# Editing a nanobody against Bacillus dihydrofolate reductase

Target, dihydrofolate reductase from Bacillus: MINIIACVDLDFGIARDGDIPWHLPDDLRYFREKTEGSFVVMGSTTYKSLRKPLPNRTNIVLSRENNFNDEGVFTYSSIEPILILAKSVDVWIIGGEDIYSLFLPHAQRIYLTNILETFDYDKFFPAGNYLNEKFRIKSVTLGVIDDKNKHEHIFFGFERINDRGCRHVSI

Starting nanobody (VHH): QVQLQESGGGLVEAGGSLRLSCLGSGLTFDRYTMGWFRQAPGKEREFVASISRSGSFTNYADSVKGRFTISRDNAKNTVYLQMSSLKPEDTAVYYCAGLDMDGDEVWGQGTQVTVSS

The site on the target consists mostly of loops, with a few helical residues. It includes much of the stretch from Arg16 to Arg32, a basic segment from Ser49 to Arg57, Phe119 and Asp120, and a charged loop around Asp147 and Lys148. Numbering runs sequentially along each chain and follows no antibody scheme.

All complexes here are computer models, and every binding outcome is a prediction drawn from them rather than a measurement. Each mutant is made from, and compared with, the best design so far, called the current lead. The first lead is the starting nanobody, whose placement on the target is too uncertain for contacts to be assigned.

## Mutant 1: Asp102Glu

This edit lengthens an acidic side chain in CDR3, the binder's third binding loop, by one methylene. It is predicted to be deleterious. The mutant has no reliable placement either, but since charge is conserved, side-chain length may matter here.

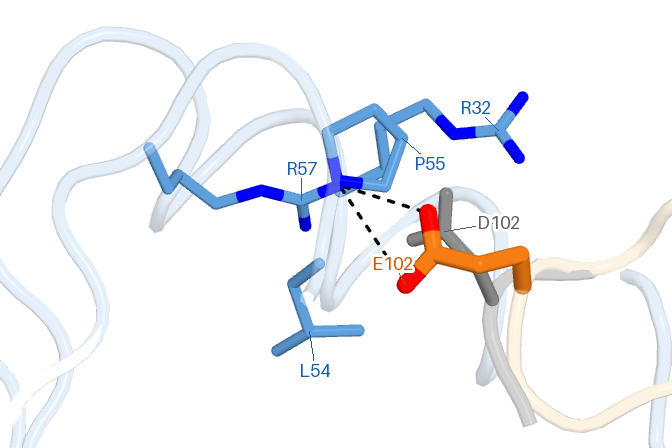
Asp102Glu, with the old side chain in gray, the new one in orange, and target Arg32, Leu54, Pro55 and Arg57 in blue. Here and below, any dashes link polar atoms that lie close in one sampled model; a bond that most other predictions lack is treated as absent in the text.

## Mutant 2: Leu99Ile

Also in CDR3, Leu99Ile keeps size and hydrophobicity but moves the branch point next to the backbone. The prediction is deleterious. No contacts can be trusted, so a preference for leucine's shape is only an inference.

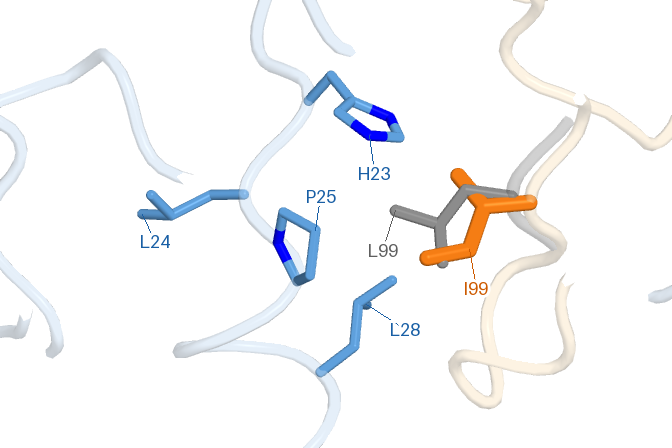
Leu99Ile with target His23, Leu24, Pro25 and Leu28.

## Mutant 3: Thr33Glu

A small hydroxyl-bearing residue in CDR1 becomes longer and negatively charged. The edit is predicted to be neutral and is not kept. The binding geometry remains unresolved and offers no explanation.

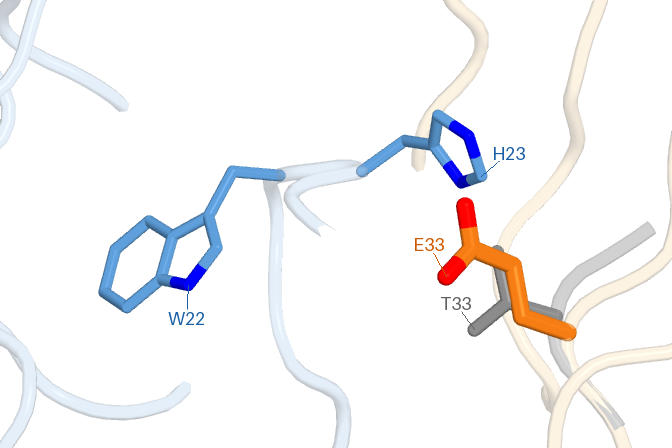
Thr33Glu with target Trp22 and His23.

## Mutant 4: Phe57Asp

In CDR2, an aromatic ring gives way to a short carboxylate side chain. A deleterious effect is predicted. Loss of nonpolar surface is a plausible cause, though there is no dependable complex to confirm it.

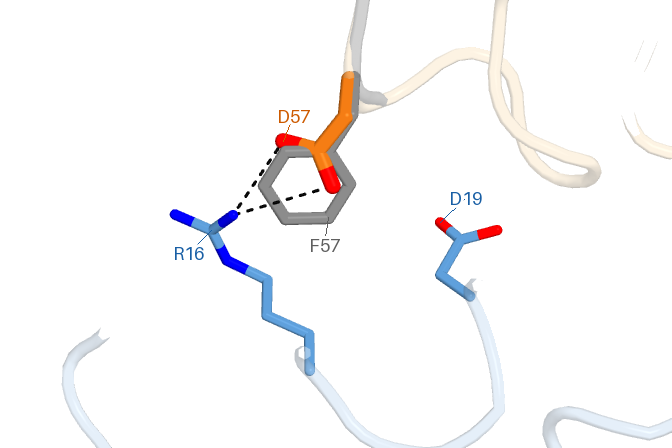
Phe57Asp with target Arg16 and Asp19, the old binder laid onto the new pose.

## Mutant 5: Ser52Pro

Proline at this CDR2 position removes both a hydroxyl and a backbone NH. The change is predicted to be deleterious. Contacts are unknown, but proline may restrict the loop or cost it a hydrogen bond.

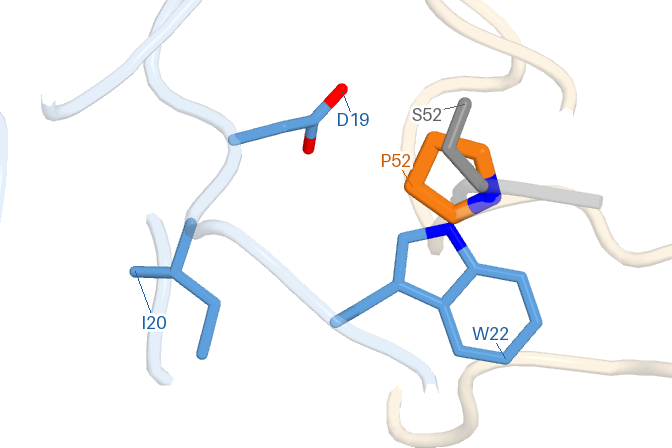
Ser52Pro with target Asp19, Ile20 and Trp22.

## Mutant 6: Arg53Lys

The next CDR2 residue exchanges one long, positive side chain for another. This comes out as neutral in the prediction, with the placement still uncertain. Arginine's guanidinium group apparently offers no advantage over an amine.

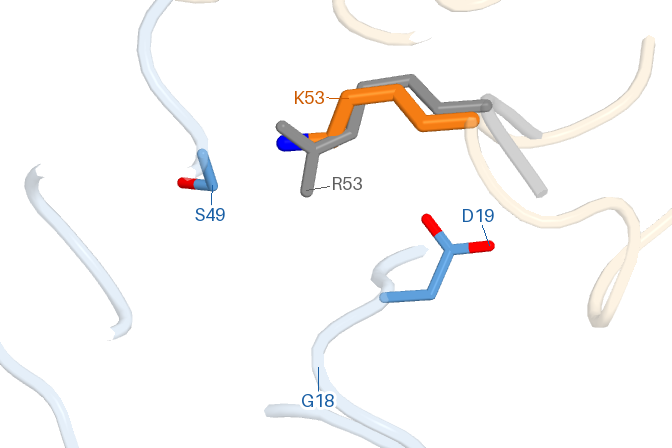
Arg53Lys with target Gly18, Asp19 and Ser49.

## Mutant 7: Asp102Tyr

Here the CDR3 aspartate becomes a large, uncharged aromatic residue. The predicted effect is deleterious, and the pose stays unsettled. Together with Asp102Glu, this suggests that the position disfavors side chains larger than aspartate.

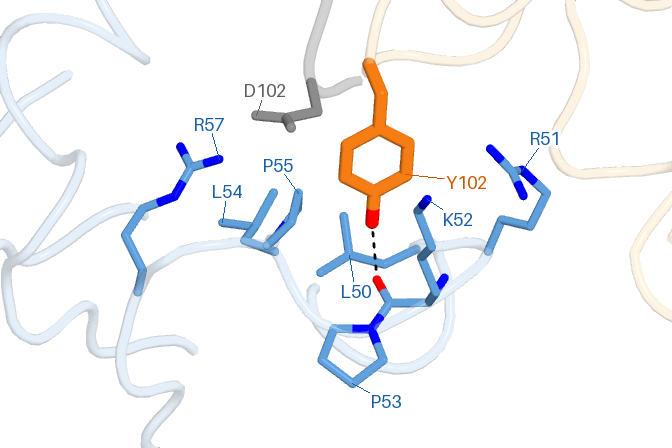
Asp102Tyr with target Leu50 through Pro55 and Arg57.

## Mutant 8: Asp100Gly

This edit removes another acidic side chain from CDR3 and frees the backbone. It is predicted to be deleterious. Without trustworthy contacts, lost charge cannot be separated from added flexibility as the cause.

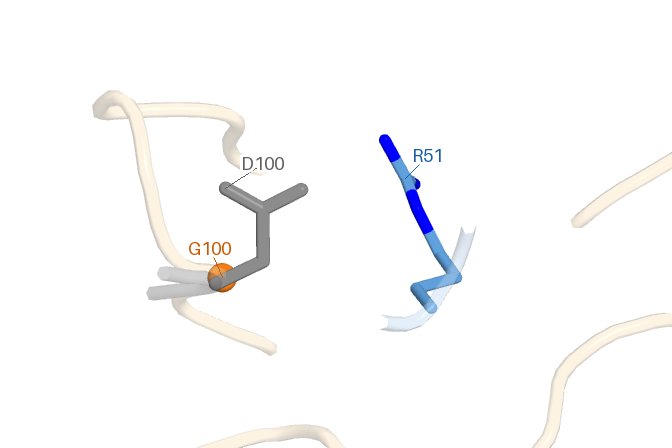
Asp100Gly with target Arg51.

## Mutant 9: Gly103Asp

The opposite substitution, farther along CDR3, adds an acid where there is no side chain. The prediction is again deleterious. Glycine may allow a tight turn or close approach, but the modeled complex is too doubtful to tell.

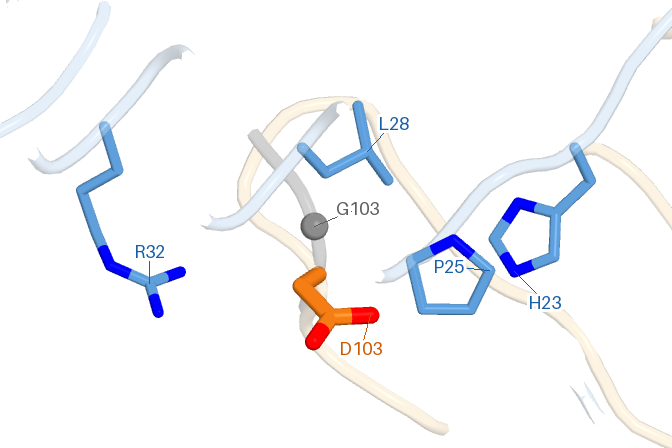
Gly103Asp with target His23, Pro25, Leu28 and Arg32.

## Mutant 10: Thr33Val

Valine keeps the shape of the CDR1 threonine while replacing its hydroxyl with a methyl group. This is predicted to be deleterious. Although contacts remain undefined, the tolerance of glutamate suggests that a polar atom is useful here.

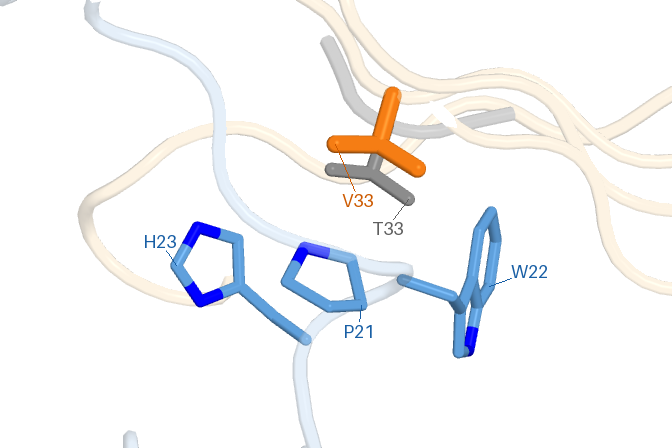
Thr33Val with target Pro21, Trp22 and His23.

## Mutant 11: Phe57Trp

The CDR2 phenyl ring grows into an indole. The predicted result is neutral, with no settled pose, and the starting nanobody remains the current lead. Compared with aspartate, tryptophan may preserve a useful aromatic surface.

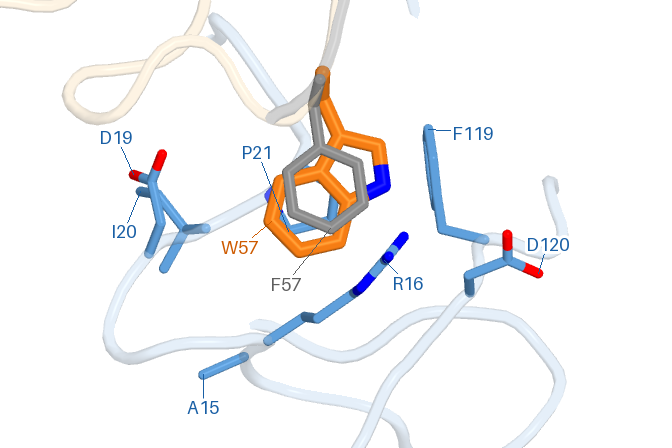
Phe57Trp with target residues including Arg16, Asp19, Pro21 and Asp120.

## Mutant 12: Arg53Tyr

Arg53 in CDR2, whose partners are unknown, is replaced by an uncharged aromatic residue. The edit is predicted to be beneficial, and this mutant becomes the current lead.

Contacts can now be read from the model. Tyr53 makes a backbone hydrogen bond to target Asp19 and rests against target Ile20. A flat ring probably covers that nonpolar side chain better than the flexible, charged arginine or lysine does.

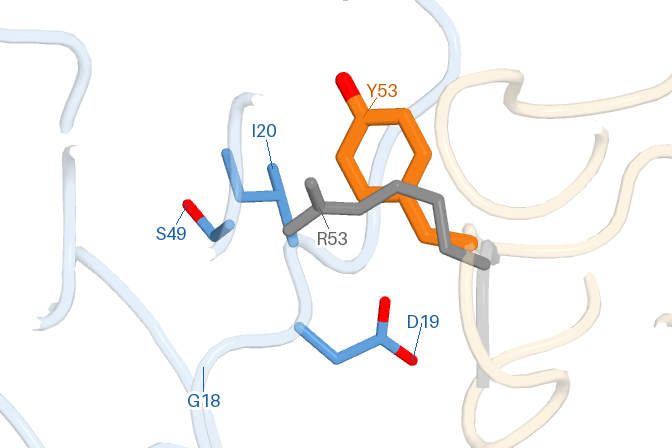
Arg53Tyr with target Gly18, Asp19, Ile20 and Ser49.

## Mutant 13: Leu99Ile

In the current lead, Leu99 of CDR3 lies against target His23, Pro25 and Leu28. Replacing it with isoleucine is predicted to be deleterious, as it is in the starting nanobody. The mutant can no longer be placed reliably, which suggests that this patch depends on side-chain shape as well as hydrophobicity.

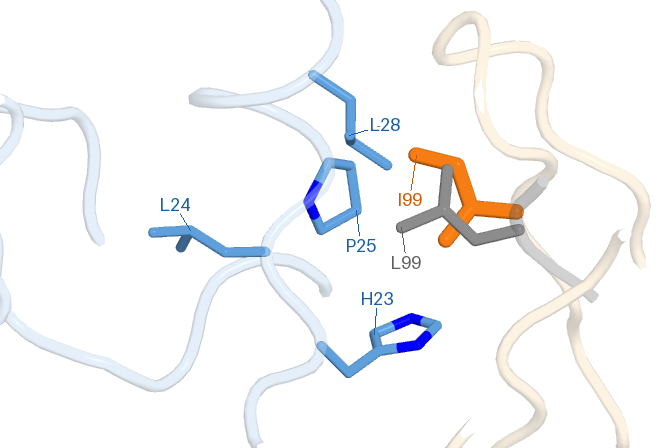
Leu99Ile with target His23, Leu24, Pro25 and Leu28.

## Mutant 14: Thr33Ser

Thr33 in CDR1 touches target His23 and forms a hydrogen bond with it. Serine retains the hydroxyl and drops the methyl group. A beneficial effect is predicted, so the current lead now carries both Arg53Tyr and Thr33Ser.

Ser33 keeps the same interactions with target His23. Elsewhere, binder Phe57 gains contact with target Asp120, while framework Phe37 loses contact with target Asp147. The local contacts do not explain the gain, though a smaller polar residue may let the binder settle differently.

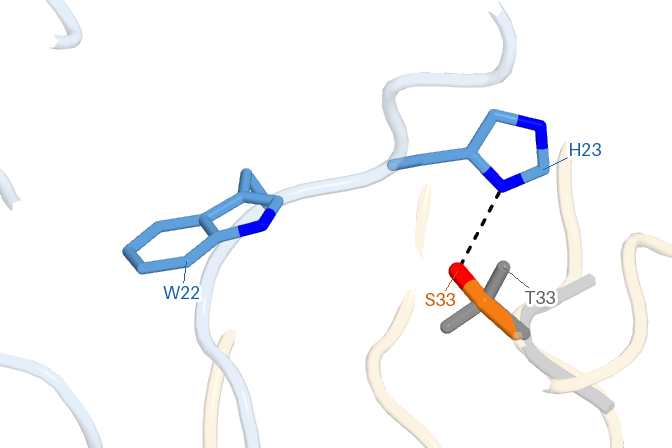
Thr33Ser with target Trp22 and His23.

## Mutant 15: Phe57Ile

Phe57 in CDR2 spreads across target Arg16, Asp19, Pro21 and Asp120. Isoleucine is also hydrophobic, but smaller and branched. The edit is predicted to be strongly deleterious.

Ile57 reaches only target Arg16 and Pro21, and the wider interface shifts. Binder Ser33 loses its packing against target His23, and binder Ser56 trades a backbone hydrogen bond to target Asp19 for a side-chain one. Binder Met101 moves from target Ser49 to Ile20, and binder Asp30 meets target Arg51. With tryptophan tolerated and both aspartate and isoleucine disfavored, the likely requirement is a broad aromatic face.

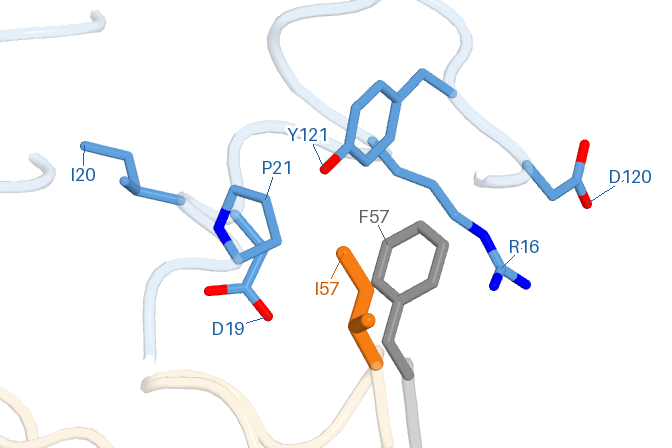
Phe57Ile with target residues including Arg16, Asp19, Pro21 and Asp120.

## Mutant 16: Tyr53His

Tyr53 in CDR2 bonds through its backbone to target Asp19 and covers target Ile20. Histidine offers a smaller, more polar ring. The prediction is deleterious, and tyrosine stays.

His53 keeps the backbone bond but loses contact with target Ile20. Binder Ser33 no longer packs against target His23, and binder Ser56 loses its backbone bond to target Asp19, although framework Arg45 gains contact with target Asp147. The result supports the inference that tyrosine's value lies in covering Ile20.

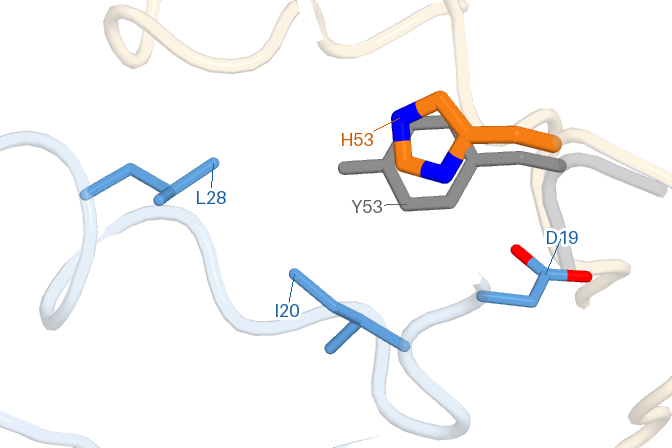
Tyr53His with target Asp19, Ile20 and Leu28.

## Mutant 17: Ser54Leu

Ser54 in CDR2 sits against target Asp19 and hydrogen-bonds to it through both backbone and side chain. Leucine removes the hydroxyl and adds nonpolar bulk. This edit is predicted to be strongly beneficial and joins the current lead.

Binder Leu54 keeps the backbone bond and the packing, while binder Ser56 gains a side-chain hydrogen bond to target Asp19. The neighbor may thus compensate for the lost hydroxyl, and leucine may shield these bonds from water. The contacts alone do not explain so large a gain.

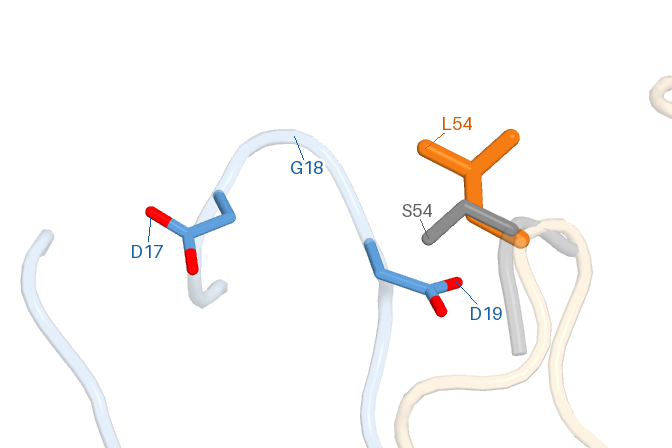
Ser54Leu with target Asp17, Gly18 and Asp19.

## The final design

The best design overall combines Thr33Ser, Arg53Tyr and Ser54Leu. It is predicted to bind far better than the starting nanobody, and its interface is modeled with confidence.

Final sequence: QVQLQESGGGLVEAGGSLRLSCLGSGLTFDRYSMGWFRQAPGKEREFVASISYLGSFTNYADSVKGRFTISRDNAKNTVYLQMSSLKPEDTAVYYCAGLDMDGDEVWGQGTQVTVSS

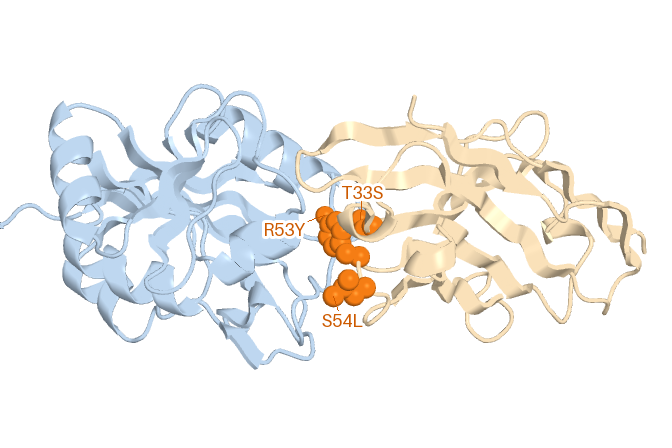
The whole final complex, with the target in pale blue, the binder in pale orange and the side chains that differ from the start as orange spheres.

## What this target wants from a binder

The predictions favor a CDR2 that surrounds target Asp19 with hydrogen bonds, from the hydroxyls of Ser52 and Ser56 and the backbone of Tyr53 through Ser56. Larger side chains flank these bonds: tyrosine at position 53 against target Ile20, leucine at 54, and an aromatic ring at 57. In the final model, that ring touches target Arg16, Asp19, Ile20, Pro21, Phe119 and Asp120.

Around target His23, the models prefer a small hydroxyl-bearing residue at binder position 33 and leucine at 99. The target's basic residues meet binder acids in salt bridges: Asp102 with target Arg32 and Arg57, Asp104 with target Arg32, Asp30 with target Arg51, and Glu105 with target Lys148. Of these acids, only Asp102 is tested by edits.

In the binder, the predictions argue against valine at 33, proline at 52, histidine or a basic residue at 53, loss of the ring at 57, and a larger side chain at 102. They also favor leaving Asp100 and Gly103 alone, although neither has an assigned contact in the final model. Even a conservative edit such as Leu99Ile is predicted to carry a cost, so shape deserves as much attention as chemical class.